A protein surface that mixes exposed hydrocarbon with charged groups sets a binder two tasks at once: it has to cover the oily side chains while leaving the charges with either water or a partner. The site considered here, on a bacterial TerB family tellurite resistance protein, is such a surface, with leucines and isoleucines lying among lysines and acidic residues on helices and loops. The binder is a nanobody of 118 residues.

Target sequence: MTMNLSERDKFNYFKNLAVIAIKNIHNLNKELLGYYANKLEISKTELEAISPDELLNYEFQQLDNNNFNLELLCDAVTIVCSKGEGNVDEKQYLACVELAGVLNYNQQTVDKTIENFFEISRKRNQKIINRDINFV

Starting nanobody: QVQLVEYGGGSVQAGGYLRLSCVASGSISRFLLMGWYRQAPGKERELVASILANGRTYYADSVKGRFTISRDNAKNTVYLQMNSLKPEDTAVYYCAATSLANLGDDYWGQGTQVTVSS

Folding the sequences together gives this model.
Amino acid sequence: MTMNLSERDKFNYFKNLAVIAIKNIHNLNKELLGYYANKLEISKTELEAISPDELLNYEFQQLDNNNFNLELLCDAVTIVCSKGEGNVDEKQYLACVELAGVLNYNQQTVDKTIENFFEISRKRNQKIINRDINFV
Amino acid sequence: QVQLVEYGGGSVQAGGYLRLSCVASGSISRFLLMGWYRQAPGKERELVASILANGRTYYADSVKGRFTISRDNAKNTVYLQMNSLKPEDTAVYYCAATSLANLGDDYWGQGTQVTVSS
Repeated sequence: MTMNLSERDKFNYFKNLAVIAIKNIHNLNKELLGYYANKLEISKTELEAISPDELLNYEFQQLDNNNFNLELLCDAVTIVCSKGEGNVDEKQYLACVELAGVLNYNQQTVDKTIENFFEISRKRNQKIINRDINFV
Repeated sequence: QVQLVEYGGGSVQAGGYLRLSCVASGSISRFLLMGWYRQAPGKERELVASILANGRTYYADSVKGRFTISRDNAKNTVYLQMNSLKPEDTAVYYCAATSLANLGDDYWGQGTQVTVSS
């Protein structure tokens, strides 16, 4: 949709994110994963073709088009930080650092991205509270 | 498209046991996650136990050591073995399943009543 990703890259993009998400099974953010599937224009039929075993055994993959590496890392951090409480699940964090390495980033880049997420999220939450009064 | 039906509810004395079954109308191997939730009158629905497709399990603190979740792919069934039942376990128990195709909109059963008397 918004990205010029090959079919291989769009599915690996999504599966990289899904692996991080499922590291926190008891707090799995299903709606956020659904948002990314929709953003990547992955249909329900295409999602059904990804078996649970394939996903649970999936190892992080580089993208053929590495111009999307930073966006992928930012989306991974969004998943890790998605509860908005200032704390992150350790298993999701470690998975995010592992993905970062595959994308030719390091742990310091992950940590800075997390820092920026919480700073931006705090400002956006104040904006969203005003919008919450307006929506519905 | 997929139907989940719970079996095995009923009334039992405290200290007793029950085994719930959740039978799916199709293969459960397609679900990333299946689980049991419960809702007592006047309370919010809460997660009791869940099981990933690879067999990894999770239990709420209130049931650890007493309840066991398991799956049988050949029978398209997920079980909840409930031992050492307490009156506070009294609730309607619901089975739920999540697939990648249905993120954000889980499949739910209609529920089965479990009543534990003192």

All interfaces here are computer models, and the effects on binding are predicted from them, with nothing measured. Residues are numbered sequentially along each chain, without an antibody numbering scheme. Each design is made from, and compared with, the best one so far, called the reference.

What happens on mutating S to G at position 29? This serine in the nanobody's CDR1 loop only grazes the target's P52.

Prediction: The mutation is beneficial, and G29 enters the reference. Glycine grazes P52 too, while binder L33 loses its contact with target I25. No added contact explains the gain, but glycine's backbone freedom may let the loop settle more comfortably.

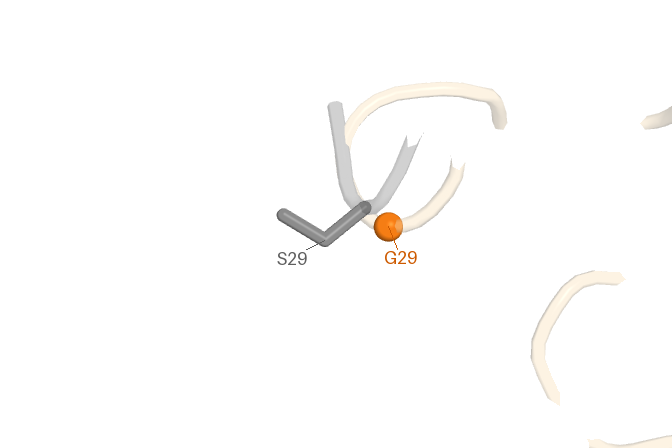
S to G at position 29, with no target residue near enough to draw; close-ups show the old side chain in gray, the new in orange and target residues in blue. In every panel, a dashed line is a polar contact in that particular model; the discussion ignores those that don't recur across predictions.

How does R to Y at position 30 fare? This CDR1 arginine forms a salt bridge with target E48 in the starting model, but in the reference it only brushes E48 and P52.

Prediction: Predicted affinity is higher, and Y30 is carried forward. The tyrosine lies against target P52 and hydrogen-bonds to D53, and binder L32 also gains contact with P52. An aromatic ring probably covers the proline better than a flexible, charged chain does.

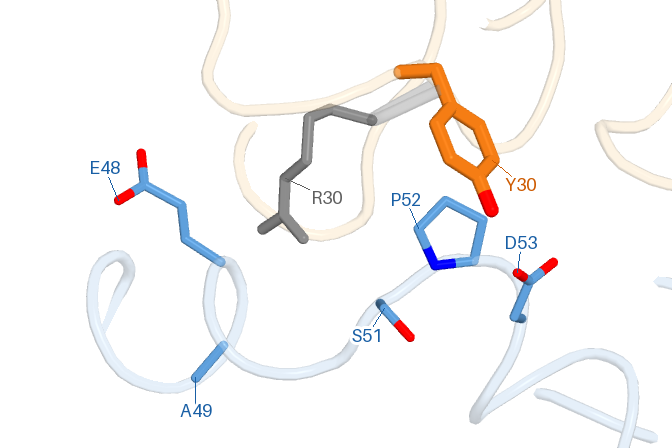
R to Y at position 30, with target E48, P52 and D53.

In CDR2, binder L52 rests against the target's I25 and L56. What follows from L to T at position 52?

Prediction: This design comes out behind. Threonine keeps I25 but no longer reaches L56. Elsewhere, binder L33 and A53 gain contacts, while Y58 leaves target I25 and T98 loses its hydrogen bond to target K30. Leucine's longer, nonpolar side chain seems better suited to this hydrophobic stretch.

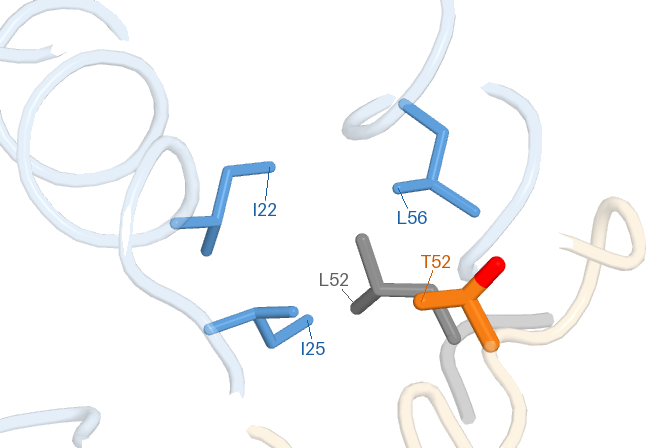
L to T at position 52, with target I22, I25 and L56.

With Y30 in place, G29 has no consistent contact with the target. What does G to S at position 29 do now?

Prediction: Restoring serine is deleterious. It grazes target P52, but binder Y30 loses both P52 and its hydrogen bond to D53, and L32 loses P52 as well. This suggests that position 29 acts through the placement of its neighbours.

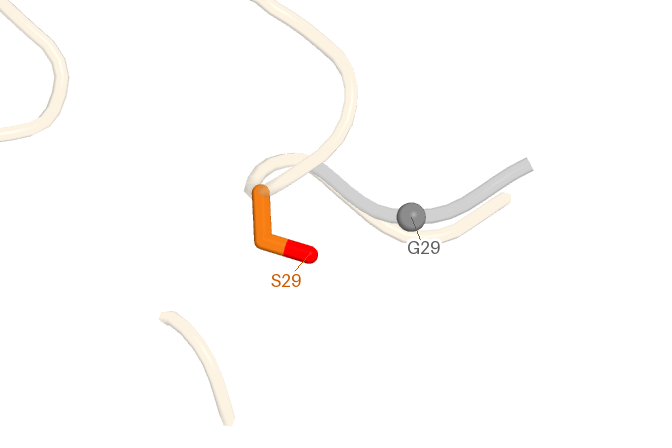
G to S at position 29, with the old binder laid onto the new pose and no target residue near enough to draw.

Binder F31, also in CDR1, makes only glancing contact with target P52. What is the effect of F to K at position 31?

Prediction: Predicted affinity is much lower. Lysine touches P52 just as lightly, and binder L33 and A53 gain contacts, but the hydrogen bonds from Y30 to target D53 and from T98 to target K30 disappear. The phenylalanine may support the nanobody's own loops, a role that target contacts would not reveal.

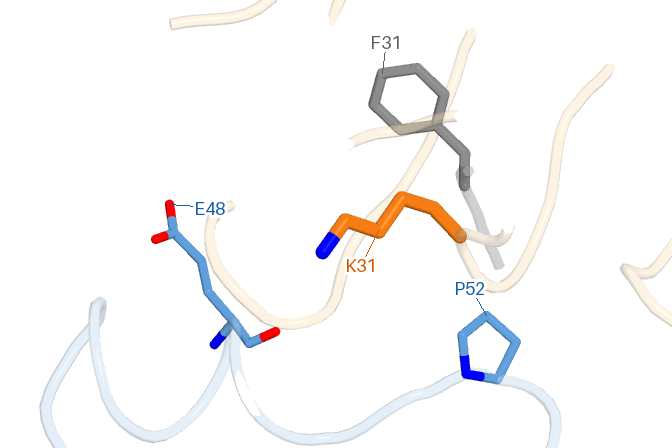
F to K at position 31, with target E48 and P52.

In CDR3, L103 lies across K30, L33 and G34 of a target helix. How does L to Q at position 103 compare?

Prediction: The design falls far behind. Glutamine retains only G34. Contacts shift elsewhere too, with binder I28, Y30 and L33 gaining some and L32, L52 and Y58 losing some. A polar amide is probably a poor fit for a surface formed by a leucine and the hydrocarbon stem of a lysine.

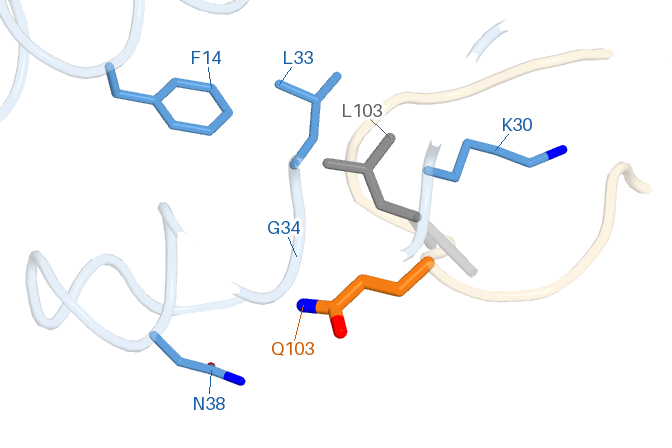
L to Q at position 103, with target F14, K30, L33 and G34.

Binder R56 in CDR2 sits near another positive charge, the target's K91. What comes of R to N at position 56?

Prediction: The mutation is neutral, so R56 stays. Asparagine removes the pairing of like charges and just brushes target I25. Any repulsion may be weak to begin with, since long charged side chains can turn away into water.

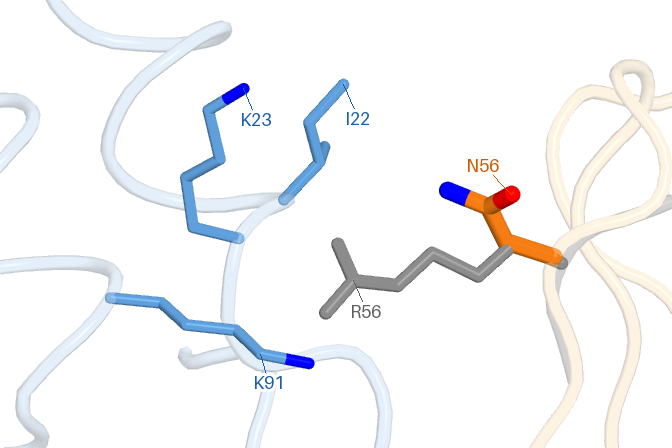
R to N at position 56, with target I22, K23 and K91.

Binder Y30 covers target P52 and hydrogen-bonds to D53. What about Y to L at position 30?

Prediction: Leucine comes out behind. It still lies against P52 but cannot form the hydrogen bond. That loss may contribute, though the change from a flat ring to a branched chain could matter as well.

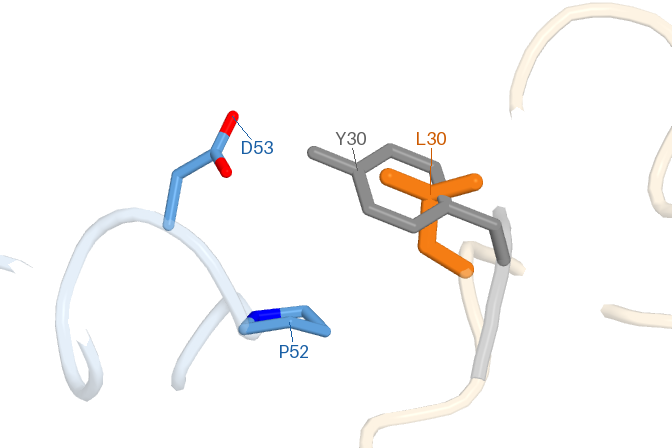
Y to L at position 30, with target P52 and D53.

The reference still has R56 close to target K91. How does R to S at position 56 turn out?

Prediction: Predicted affinity is about the same, and the reference is unchanged. Serine, like asparagine, makes only faint contact with target I25. With two uncharged replacements behaving alike, the charge here appears to matter little.

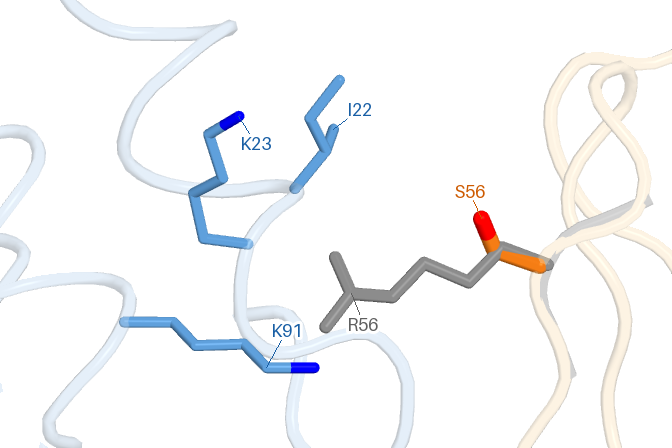
R to S at position 56, with target I22, K23 and K91.

Binder Y58, at the end of CDR2, leans on the target's loop residues I25 and H26. What results from Y to G at position 58?

Prediction: The mutation is beneficial, and G58 joins G29 and Y30 in the reference. Glycine hardly meets either target residue, so the contacts do not account for the gain. One possibility is that the bulky ring crowds this loop and its removal allows an easier fit.

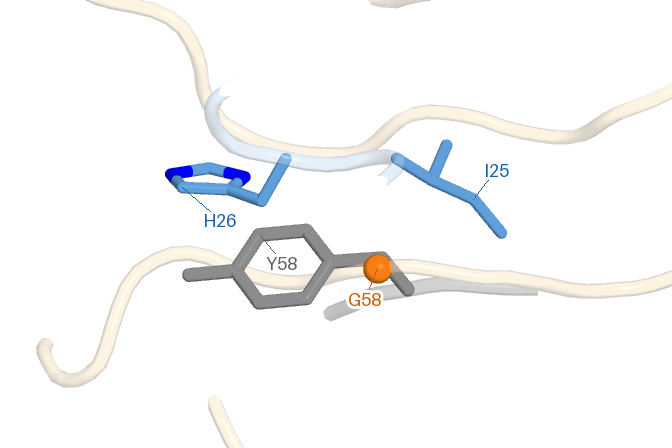
Y to G at position 58, with target I25 and H26.

Next door, binder T57 only skims target I25. How does the design respond to T to K at position 57?

Prediction: It comes out level with the reference, which keeps T57. Lysine skims I25 in the same way. Tolerance of a longer, charged side chain suggests that this position faces mostly solvent.

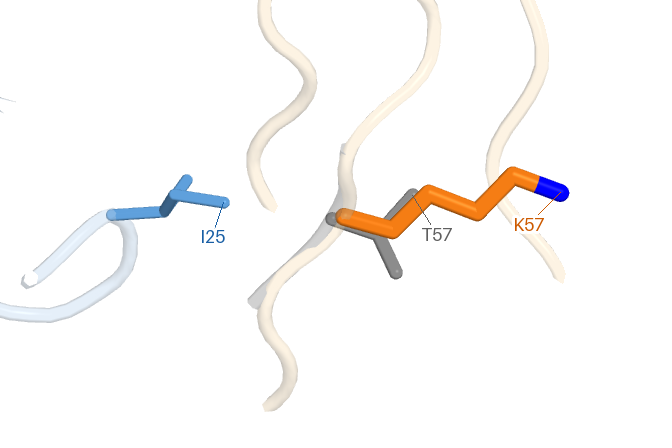
T to K at position 57, with target I25.

In CDR1, L32 nestles against the target's P52, L55 and L56. What is expected of L to V at position 32?

Prediction: The mutation is strongly deleterious. Valine only brushes P52 and L55 and misses L56, and binder L100 loses contact with target F14. Both side chains are hydrophobic, so the likely problem is reach and shape: valine is a carbon shorter and branches closer to the backbone.

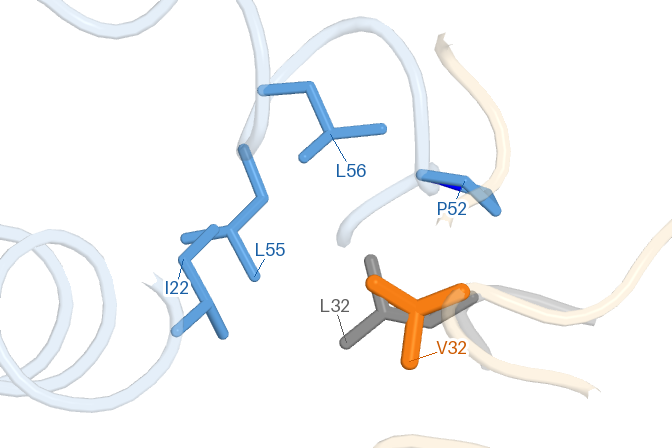
L to V at position 32, with target I22, P52, L55 and L56.

Binder N54 in CDR2 rests on target L56. Where does N to G at position 54 leave the design?

Prediction: It ends up behind the reference. Glycine scarcely reaches L56, and binder L32 loses that residue too, although L33 gains target I25. The asparagine may help shape this edge of the interface in addition to touching L56.

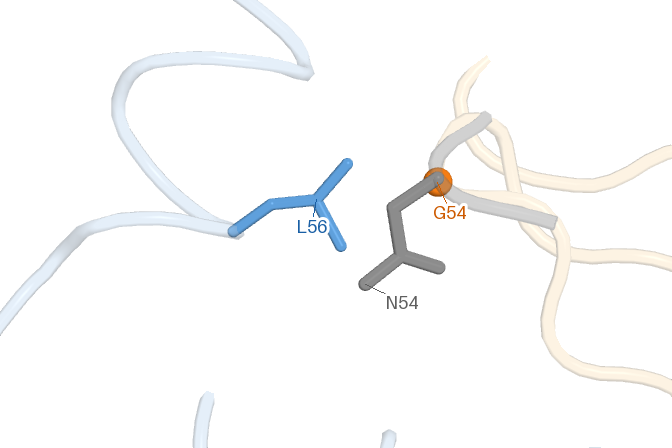
N to G at position 54, with target L56.

In CDR3, T98 both lies against target K30 and hydrogen-bonds to it. What does T to L at position 98 bring?

Prediction: Predicted affinity is lower. Leucine keeps the nonpolar contact but has no hydroxyl for the hydrogen bond. K30, which also forms a salt bridge with binder D106, seems to favor polar partners around its charged tip.

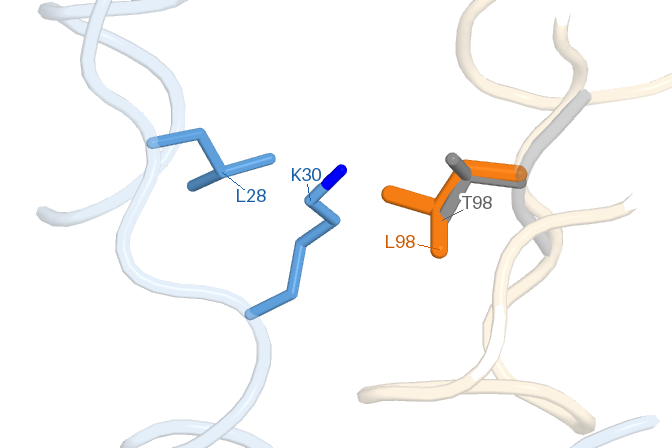
T to L at position 98, with target L28 and K30.

In the reference that now carries G58, Y30 still contacts target P52 and D53. How does Y to I at position 30 compare?

Prediction: The mutation is neutral, and Y30 is retained. Isoleucine only grazes P52 and makes no hydrogen bond, while binder A101 gains contact with target K44. The bond to D53 therefore appears dispensable in this setting. The contacts do not clearly explain why isoleucine is tolerated when leucine is not, and the two are compared with different references.

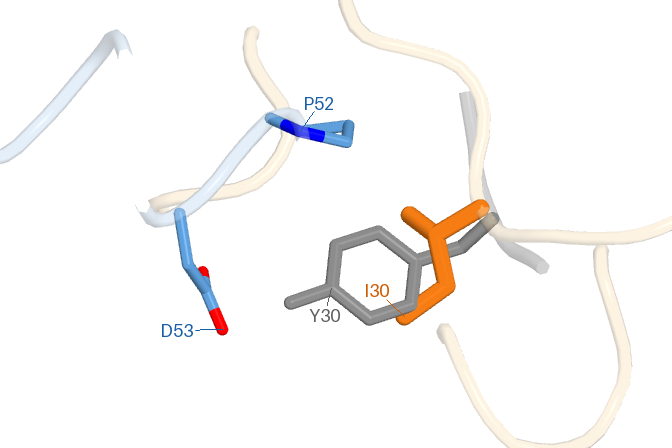
Y to I at position 30, with target P52 and D53.

Binder L103 spans target K30, L33 and G34. What is the outcome of L to F at position 103?

Prediction: Predicted affinity drops sharply. Phenylalanine keeps K30 and L33 but loses G34, while binder A101 gains target K44. Taken with glutamine, this suggests that the spot calls for leucine's size and shape as well as its nonpolar character.

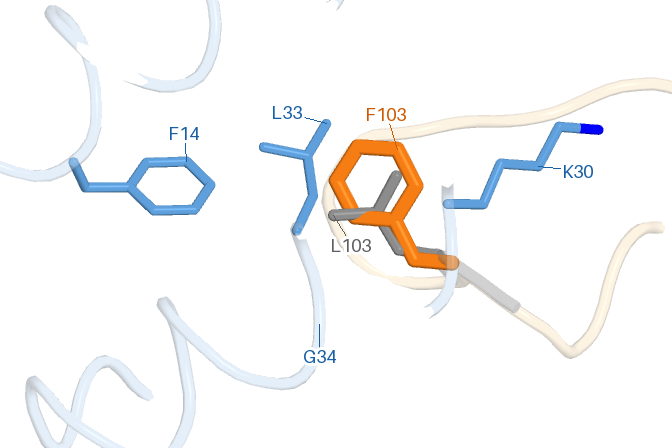
L to F at position 103, with target K30, L33 and G34.

Binder N54 remains in contact with target L56. What happens with N to T at position 54?

Prediction: The mutation is highly deleterious. Threonine still rests on L56, so the contacts offer no explanation. Asparagine and glycine can both adopt turn conformations that are difficult for a β-branched residue, which could be why threonine costs more than glycine does.

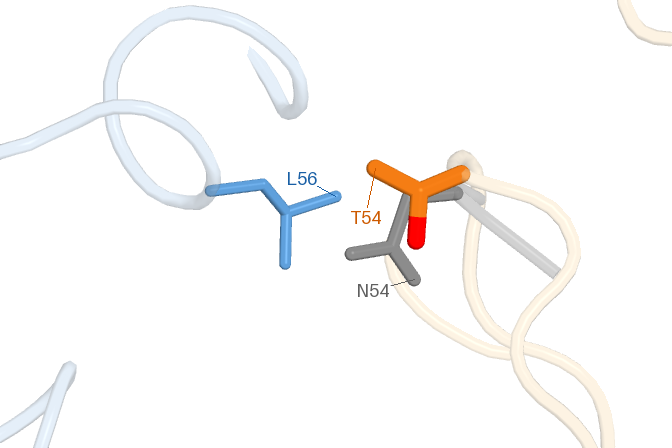
N to T at position 54, with target L56.

In CDR3, G104 passes lightly by target K30 and E31. What follows from G to N at position 104?

Prediction: The design comes out behind, and G104 stays. Asparagine brushes the same residues and also G34, without making a firm interaction. A side chain here may crowd the helix or constrain the loop beside binder L103.

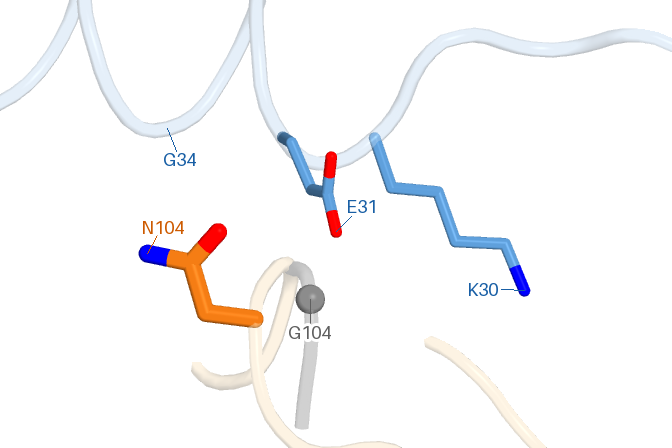
G to N at position 104, with target K30, E31 and G34.

The best design overall carries S to G at position 29, R to Y at position 30 and Y to G at position 58. Its predicted affinity is much higher than that of the starting nanobody, and its interface is modelled with confidence.

Final nanobody: QVQLVEYGGGSVQAGGYLRLSCVASGSIGYFLLMGWYRQAPGKERELVASILANGRTGYADSVKGRFTISRDNAKNTVYLQMNSLKPEDTAVYYCAATSLANLGDDYWGQGTQVTVSS

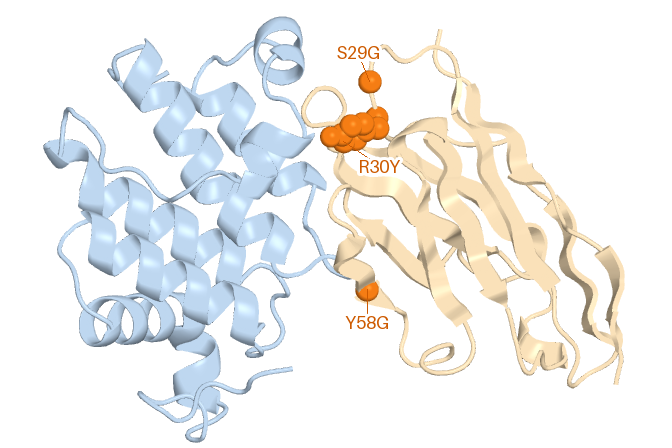
The whole final complex, with the target in pale blue, the binder in pale orange and the side chains that differ from the start as orange spheres.

For this target, the predictions favor well-fitted leucines on the hydrophobic patches: binder L32 against P52, L55 and L56, binder L52 against I25, and binder L103 against K30, L33 and G34. Binder L100 covers the target's F14, L47, I50 and L55, and framework L47 meets target H26, though neither is varied here. Around target K30, the models favor a hydrogen-bonding side chain at position 98, alongside the salt bridge from the untested D106. At position 30, tyrosine suits the target's P52 and D53, and isoleucine does about as well.

The predictions also favor glycine at binder positions 29, 58 and 104, phenylalanine at 31 and asparagine at 54, probably for reasons of loop shape or clearance. Positions 56 and 57 tolerate the replacements tried, even though R56 lies near target K23 in the final model. The changes they disfavor most are a shorter side chain at 32, a polar or aromatic one at 103, lysine at 31 and threonine at 54.